# Fitting a two-helix minibinder to a bacterial DNA specificity protein

We start with a minibinder of 63 residues, two helices joined by a short loop, which finds no dependable resting place on its target. That target is a bacterial type I restriction modification DNA specificity domain-containing protein, possibly just one domain of it.

Target sequence: MGEVCDYKSGVWAQADPEGIPVLRSTDFLPDGSLSYGTAIRLALNEKQLRKSILQPGGILLERSGGGPNKPVGRVAYFQGQGTYCFGNFITCLRVSRADVEPKFLFYYLFHFHISGRTEPLQTQTTNIRNLRFNEYLAITIPLPPLEEQKRIVAHLQEVQEKIKALKEAQDQTEEKLKRLEQAILNKAFRGEL

Starting binder: MSEEDFEEFLDDWKSVLKSQLREIGMSLEFALELAKRSGGVSEEEIRELEEALRQVKELLRSI

Backbone model:
Amino acid sequence: MGEVCDYKSGVWAQADPEGIPVLRSTDFLPDGSLSYGTAIRLALNEKQLRKSILQPGGILLERSGGGPNKPVGRVAYFQGQGTYCFGNFITCLRVSRADVEPKFLFYYLFHFHISGRTEPLQTQTTNIRNLRFNEYLAITIPLPPLEEQKRIVAHLQEVQEKIKALKEAQDQTEEKLKRLEQAILNKAFRGEL
Amino acid sequence: MSEEDFEEFLDDWKSVLKSQLREIGMSLEFALELAKRSGGVSEEEIRELEEALRQVKELLRSI
């Protein structure tokens, strides 16, 4: 992990409605995308802006936060248009090798987290979790040839879109399932089965 | 990076996706069985459940 990307810590400043939008873990969506319109605006000075300005292909890592039942280590992929920075509980990972597709690394790290494999890489105080970043940087990343990485990315995106559509269809039938279950129970109760 | 580590990553990813699809499929099969036994649901509702289940099975074969 540490051999394939650079990393930078985020920033924090006073809120300012005319300030720079700053992405935080509250802007992370469940599918690994970002909610850009909800970003808090902060009064960043020039040094903070240069430190934390995002470019397409950055991977935002939730390094601190969470809670007793909410492990840190979530990742989100930055593809935003315009000027965005990121907060001090976030680390931005940036691929530093030409033979690594940023979206491939994102998919691997996203899966690594949702599989529960980041939970042993963190400590917890009473109110907050912290990722053991040196152990996170030691994660072994599978790196096939670049063209294979791109093919895998395209395939994973296609499959995820289909699963999302099926999940939405299942959610739409949830009311029907409740009605069916109730109708069966009512018939069994009356002896009509 | 070994080929074995890469194959393990792919197998794990495919297994997670297949598990999600199997759970959706089992829910749909259960709903379809209840609908057929009850006799109280429309043919259109049954067709909708059958189509969703067909799509789950097709996707499972493709991954």

Every structure here comes from a model, and every effect on binding is predicted from those structures rather than measured. We compare each variant with the best design so far, which we call the reference.

## 1. Positions 21, 35 and 59

We put tryptophan in place of Leu21 and isoleucine in place of Ala35 on the binder's first helix, and aspartate in place of Leu59 on its second. With the reference unsettled, the old residues have no reliable contacts.

Computed binding goes down. This variant also fails to settle, so we have no interface from which to read a cause.

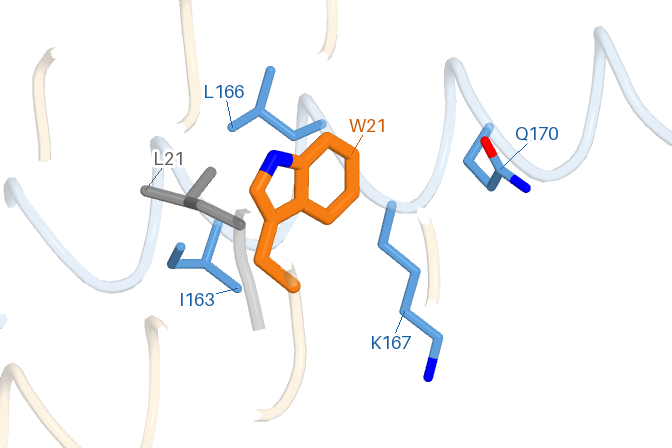
Tryptophan in place of Leu21 near target Ile163, Leu166 and Gln170, with the old side chain gray, the new one orange and target residues blue. The close-ups each come from a single predicted structure, whose polar contacts are dashed; the text counts only contacts that most of the models share.

## 2. Positions 9 and 17

Now take tyrosine in place of both Phe9 and Leu17, first-helix residues with no established partners.

Computed binding is about unchanged, so we keep the starting design. Contacts do emerge: Tyr9 lies against target Tyr108 and His111, and Tyr17 against Leu156, Val159 and Ile163. They also hydrogen-bond to the target backbone, at Tyr108 and Leu156 respectively. Plausible contacts alone need not improve a prediction.

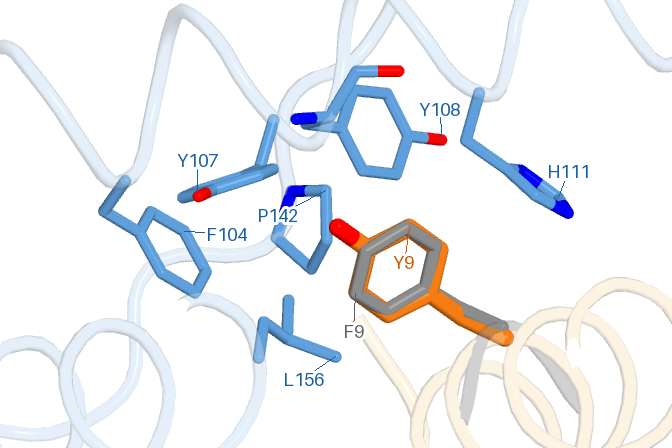
Tyrosine in place of Phe9, with target Tyr107, Tyr108 and His111.

## 3. Positions 21 and 56

Here we have valine in place of Leu21 and leucine in place of Val56, one on each helix. Neither old residue has a contact we can trust.

The pair makes little difference to computed binding and is not kept. Val21 meets target Ile163 and Leu56 meets Leu166, sensible hydrophobic pairings that apparently add too little.

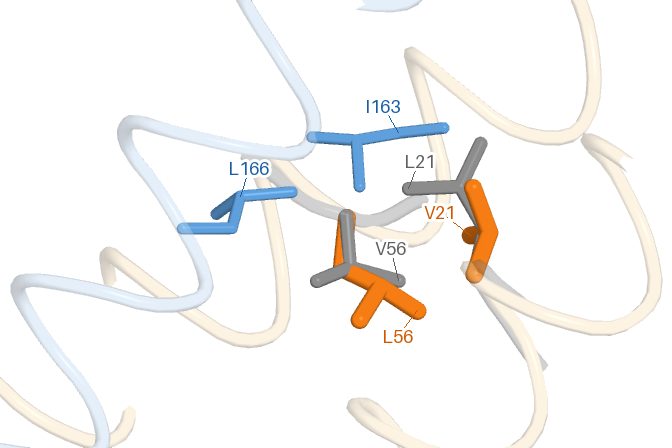
Valine in place of Leu21 and leucine in place of Val56, with target Ile163 and Leu166.

## 4. Positions 9, 27 and 41

Still without defined contacts in the reference, we try asparagine in place of Phe9 and alanine in place of Ser27 on the first helix, plus threonine in place of Val41 in the loop.

The combination is computed to be unfavorable. No convincing placement appears, leaving the reason open.

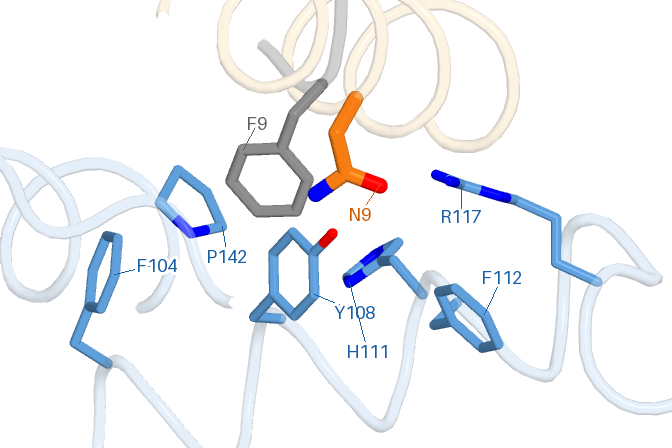
Asparagine in place of Phe9, with target Phe104, Tyr108 and His111.

## 5. Positions 17 and 45

Consider phenylalanine in place of both Leu17, on the first helix, and Glu45, on the second. Again, the old residues have no assignable partners.

Computed binding goes up sharply, and this becomes the reference. Phe17 nestles among target Leu156, Val159, Gln160 and Ile163, while Phe45 covers Thr173, Lys176 and Leu177. Broad nonpolar rings at separate spots probably anchor the binder along this helical surface, though we cannot divide the credit between them.

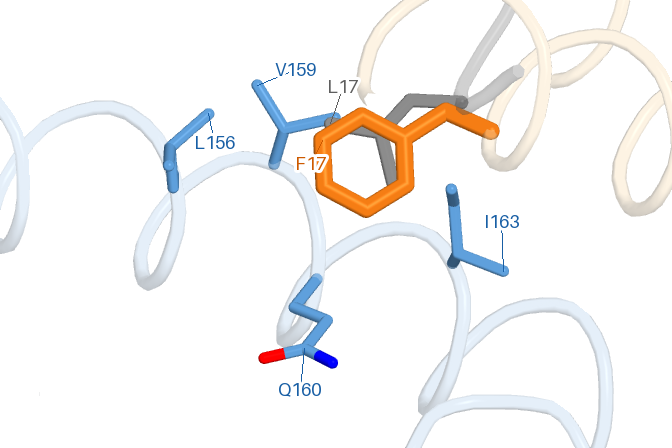
Phenylalanine in place of Leu17, with target Leu156, Val159, Gln160 and Ile163.

## 6. Positions 24 and 45

Next comes valine in place of Ile24, which reaches from the first helix to target Leu166, Lys167 and Gln170, and methionine in place of Phe45, which covers Thr173, Lys176 and Leu177.

This time computed binding goes down. Val24 retains only Lys167, and Met45 lets go of Thr173. Binder Gln20 also leaves target Ile163, and binder Ser27 loses its hydrogen bond to Gln170. A shorter branch and a flexible chain probably fill this surface less well.

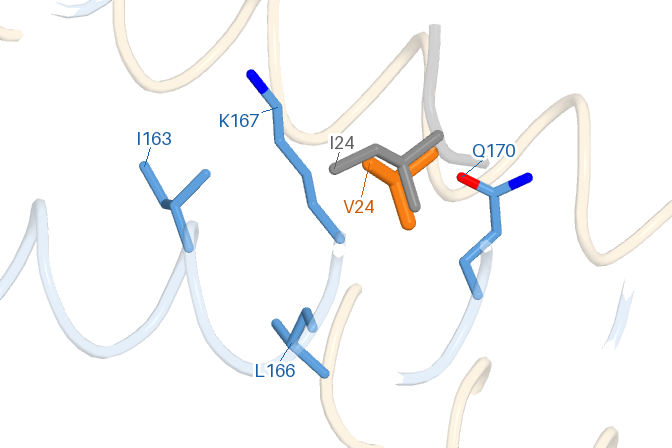
Valine in place of Ile24, with target Leu166, Lys167 and Gln170.

## 7. Positions 28 and 48

We put lysine in place of both Leu28, a first-helix neighbor of target Gln170, and Glu48, which forms a salt bridge from the second helix to target Lys176.

Computed binding holds about level, and the reference stays. Lys28 hydrogen-bonds to Gln170, and binder Ser27 now bonds to that glutamine through its backbone instead of its side chain. Lys48 has no lasting partner, so the salt bridge seems either dispensable or compensated.

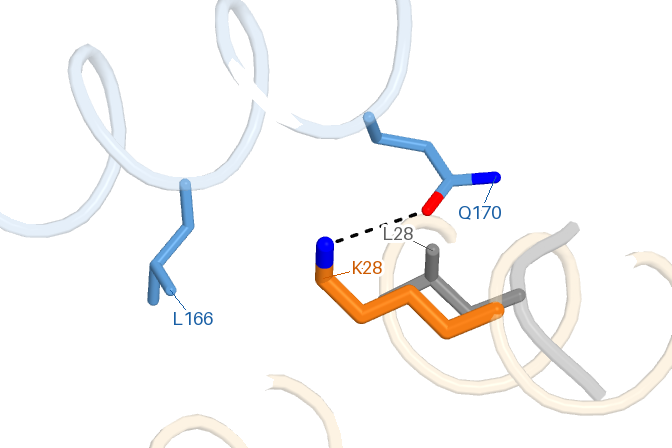
Lysine in place of Leu28, with target Leu166 and Gln170.

## 8. Positions 1 and 6

At the binder's amino end, we try glutamine in place of Met1, which touches target Pro142, and asparagine in place of Phe6, which rests against Phe104, Pro144 and Ile152.

The result is computed to be roughly neutral, and neither is kept. Gln1 makes no persistent contact and Asn6 only grazes the target, while binder Asp5 picks up Pro142. In this reference, the lost packing seems to matter little.

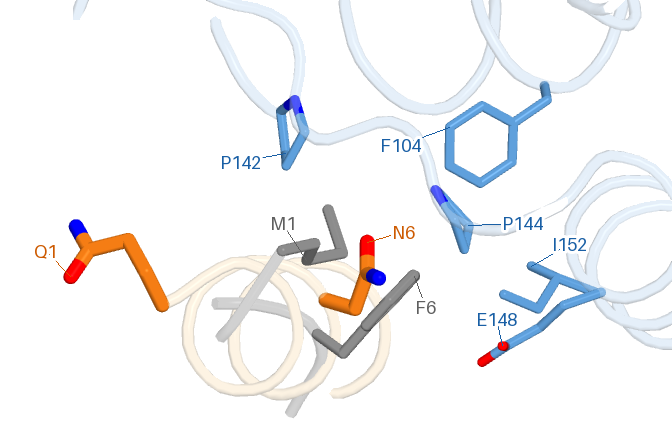
Asparagine in place of Phe6 and glutamine in place of Met1, with target Phe104, Pro142, Pro144 and Ile152.

## 9. Positions 45 and 59

On the second helix, take alanine in place of Phe45 and histidine in place of Leu59. The phenylalanine lies over target Thr173, Lys176 and Leu177, and the leucine against Lys162.

Computed binding goes down steeply, and the binder no longer has a reliable placement. Alanine's methyl group probably cannot stand in for an anchoring ring, although the more polar histidine may share the blame.

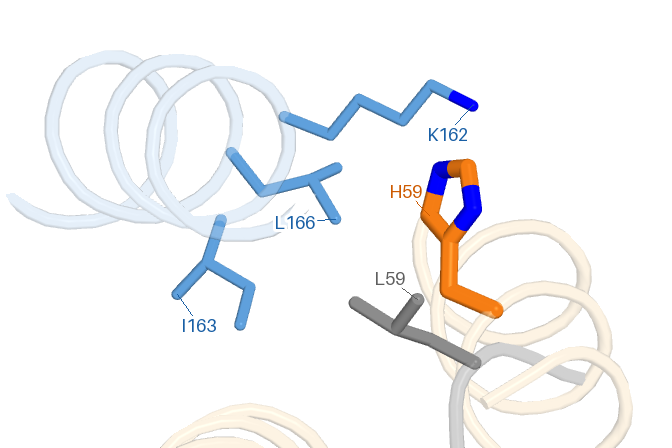
Histidine in place of Leu59, with target Lys162, Ile163 and Leu166.

## 10. Positions 9 and 13

This variant has leucine in place of Phe9 and methionine in place of Trp13. Phe9 sits among target Phe104, Tyr107, Tyr108 and His111. Trp13 contacts Tyr107, Phe110 and Leu156, and hydrogen-bonds to the Tyr107 backbone.

The pair is computed to be unfavorable. Both new side chains find partners, including target Phe104 and Ile152, but the hydrogen bond disappears. Methionine lacks tryptophan's ring NH, and this aromatic patch may be better matched by rings.

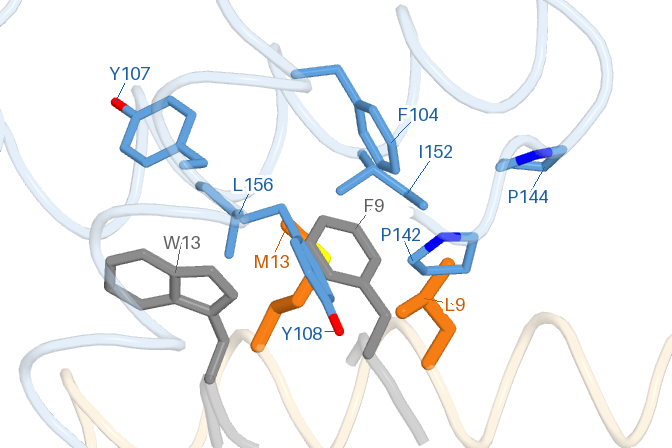
Methionine in place of Trp13 and leucine in place of Phe9, with target Phe104, Tyr107, Tyr108 and Ile152.

## 11. Positions 20 and 48

Now we put valine in place of Gln20, which leans from the first helix onto target Ile163, and aspartate in place of Glu48, the salt-bridge partner of target Lys176.

Computed binding goes down a long way. Val20 scarcely reaches Ile163, Asp48 loses the bridge, and binder Ile24 comes off target Leu166. Since variant 7 tolerates losing that bridge, suspicion falls on valine, which is shorter than glutamine and less suited to helices.

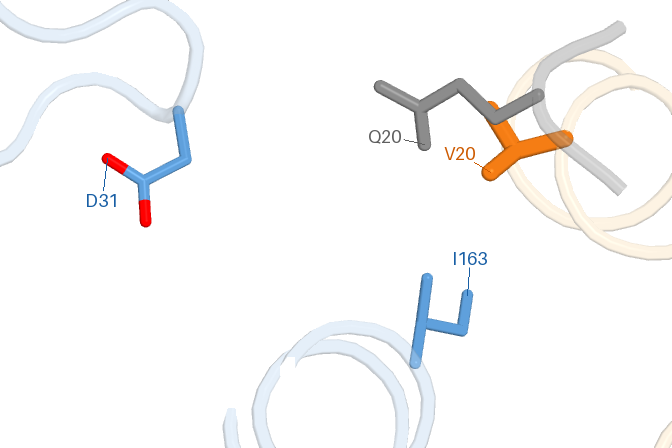
Valine in place of Gln20, with target Asp31 and Ile163.

## 12. Positions 3 and 14

Here is proline in place of Glu3 and asparagine in place of Lys14. Neither of these first-helix residues is in steady contact with the target.

The variant is computed to be strongly favorable and becomes the reference. The new residues also stay off the target, but their neighbors rearrange. Binder Met1 gains target Tyr108, Phe9 gains Leu156 and Asp12 gains Ile114, while Phe6 and Phe9 leave Phe104. Proline may reshape the start of the helix, but the contacts give no direct explanation.

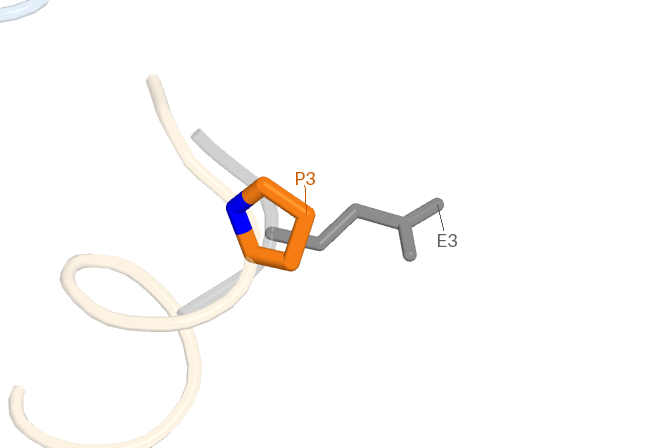
Proline in place of Glu3, with no target residue near enough to draw.

## 13. Positions 4 and 38

At opposite ends of the first helix, we try leucine in place of Glu4, which has no regular partner, and asparagine in place of Ser38, which brushes target Leu180 and Ile184.

Computed binding goes down markedly. Leu4 reaches target Tyr108 and Pro142, and Asn38 rests on Ile184. However, binder Met1, Asp12 and Trp13 lose Tyr108, Ile114 and Phe106 respectively. The new contacts may come at the expense of a better arrangement.

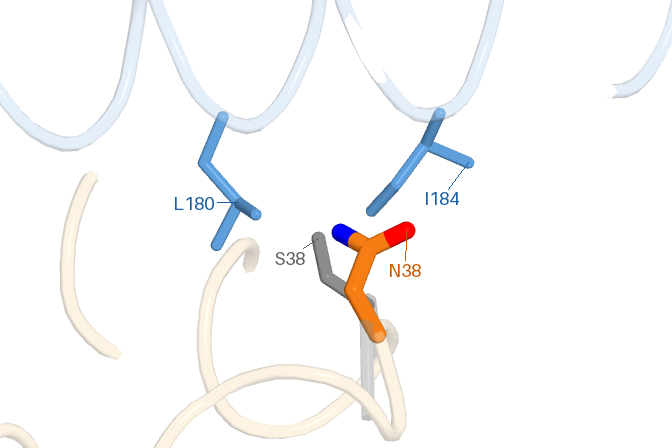
Asparagine in place of Ser38, with target Leu180 and Ile184.

## 14. Positions 24 and 56

Take glutamine in place of Ile24 and glutamate in place of Val56. Both old residues press against target Leu166, and Ile24 also meets Lys167.

These replacements are computed to be strongly unfavorable. The binder shifts, with Gln24 against target Gln170, and Glu56 touching Leu166, Ala169 and Gln170 while hydrogen-bonding to Thr173. Far away, binder Phe9 loses Tyr107 and Ile152. Polar groups are costly to strip of water, which probably makes them poor neighbors for Leu166.

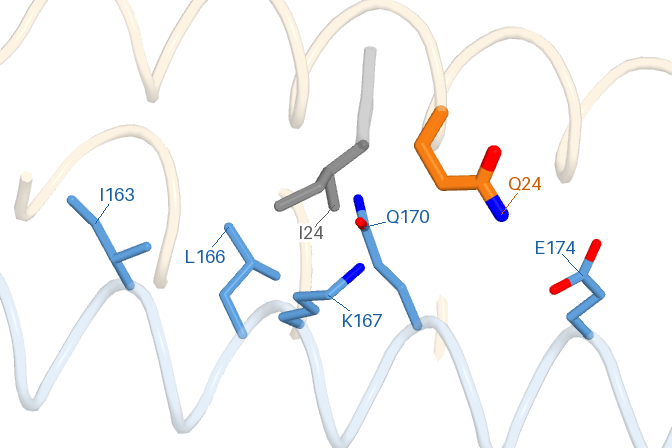
Glutamine in place of Ile24, with target Leu166, Lys167 and Gln170.

## 15. Positions 6 and 63

We return to asparagine in place of Phe6, whose target partner is now Ile152, and add leucine in place of the terminal Ile63, which touches Val159.

Computed binding goes down. Leu63 keeps Val159, but Asn6 only skims the surface, and binder Asp12 and Trp13 lose target Ile114 and Phe106. The same asparagine is tolerated in variant 8, so either the changed reference or the accompanying replacement may make the difference.

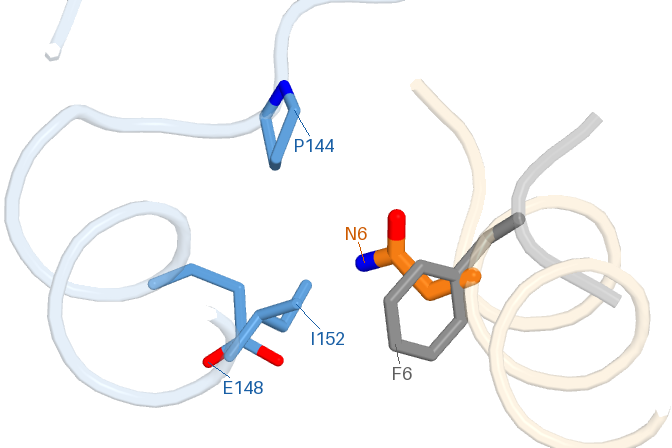
Asparagine in place of Phe6, with target Pro144, Glu148 and Ile152.

## 16. Positions 9, 41 and 52

This variant has leucine in place of Phe9, alanine in place of Val41 and, on the second helix, leucine in place of Ala52. Phe9 spans target Tyr107, Tyr108, His111, Ile152 and Leu156. Val41 meets Leu180, and Ala52 just reaches Leu166.

Computed binding hardly moves, so the reference stands. Leu9 keeps only His111, Ala41 nearly loses Leu180, and Leu52 finds target Ala169. Binder Leu10 and Leu34 gain Leu156 and Leu177, perhaps offsetting the losses.

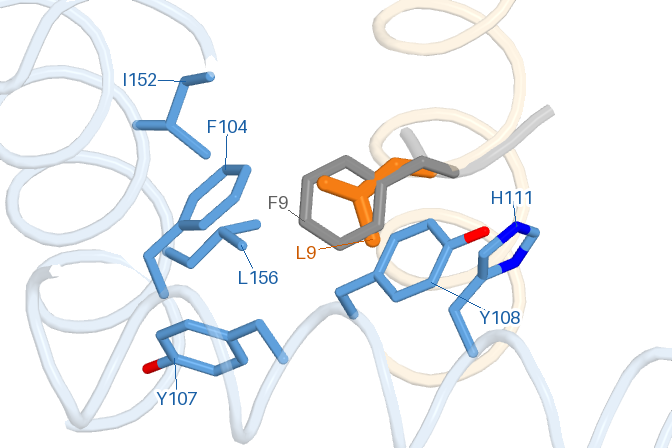
Leucine in place of Phe9, with target Tyr107, Tyr108, His111, Ile152 and Leu156.

## 17. Positions 31, 48 and 49

We put aspartate in place of Ala31 on the first helix, with arginine in place of Glu48 and lysine in place of Leu49 on the second. Ala31 grazes target Thr173 and Leu177, Glu48 pairs with Lys176, and Leu49 rests on Thr173.

Computed binding goes up, and all three are carried forward. Binder Asp31 hydrogen-bonds to target Gln170 and touches Leu177. Lys49 still lies against Thr173 and hydrogen-bonds to both it and Gln170, while Arg48 has no stable partner. Satisfying this polar patch plausibly outweighs the lost salt bridge, though no replacement is tested alone.

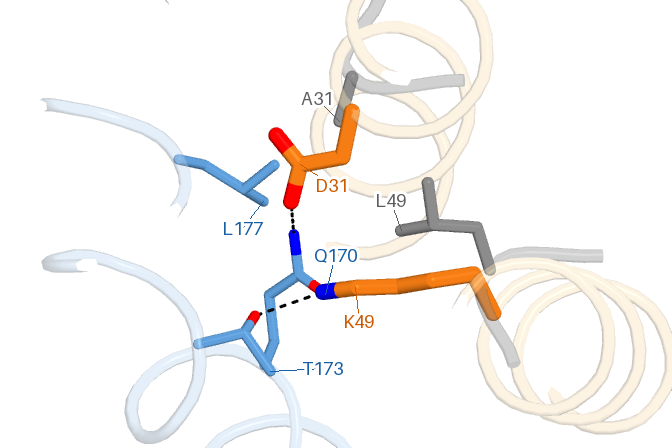
Aspartate in place of Ala31 and lysine in place of Leu49, with target Gln170, Thr173 and Leu177.

## 18. Positions 9, 10 and 38

Now consider leucine in place of Phe9, valine in place of Leu10 and asparagine in place of Ser38. Phe9 occupies the target patch around Tyr107, His111 and Ile152, Leu10 lightly touches Leu156, and Ser38 now sits against Leu180 and Ile184.

The set is computed to be unfavorable. Leu9 contacts only Phe104 and His111, Val10 brushes Ile152 and His155, and Asn38 keeps Ile184 alone. Packing thins at both ends of the helix, perhaps without the compensation available in variant 16.

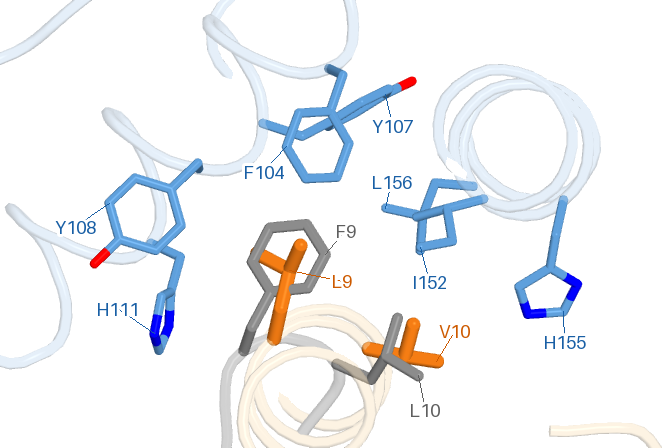
Leucine in place of Phe9 and valine in place of Leu10, with target Phe104, His111, Ile152 and Leu156.

## The resulting design and what the target asks for

The best design is variant 17, with a confidently modelled interface and computed binding far above the start. It carries Phe17 and Phe45 from variant 5, Pro3 and Asn14 from variant 12, and its own Asp31, Arg48 and Lys49.

Final binder: MSPEDFEEFLDDWNSVFKSQLREIGMSLEFDLELAKRSGGVSEEFIRRKEEALRQVKELLRSI

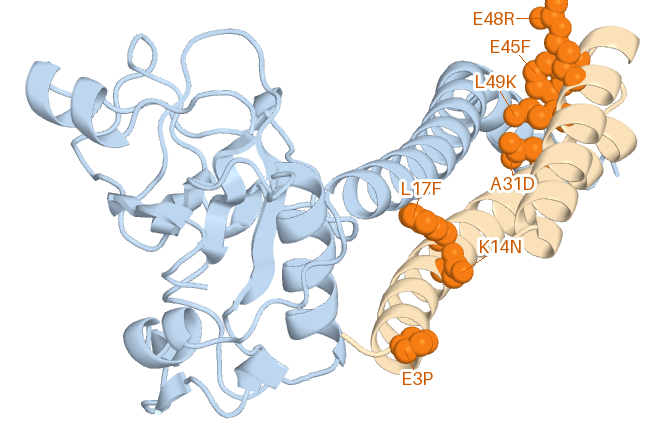
The whole final complex, with the target pale blue, the binder pale orange and side chains that differ from the start as orange spheres.

Because replacements always arrive in groups, our lessons about single positions are inferences. The predictions favor aromatic anchors spread along the binder: Phe17 against target Leu156, Val159 and Ile163, Phe45 against Thr173 and Leu177, and Phe9 and Trp13 in the patch around Tyr107, where tryptophan also bonds to the backbone. Pro3 and Asn14 are favored as a pair, apparently indirectly.

Between the anchors, the predictions favor matching the local chemistry. That means nonpolar Ile24 and Val56 around target Leu166, a side chain with the reach of Gln20 beside target Ile163, and hydrogen-bonding Ser27, Asp31 and Lys49 at the polar patch of target Gln170 and Thr173. The salt bridge from binder position 48 appears optional.

What the predictions tend to disfavor is shrinking the aromatic anchors, shortening the side chains at binder positions 20 and 24, bringing polar groups against target Leu166 and, less certainly, putting asparagine at binder position 38.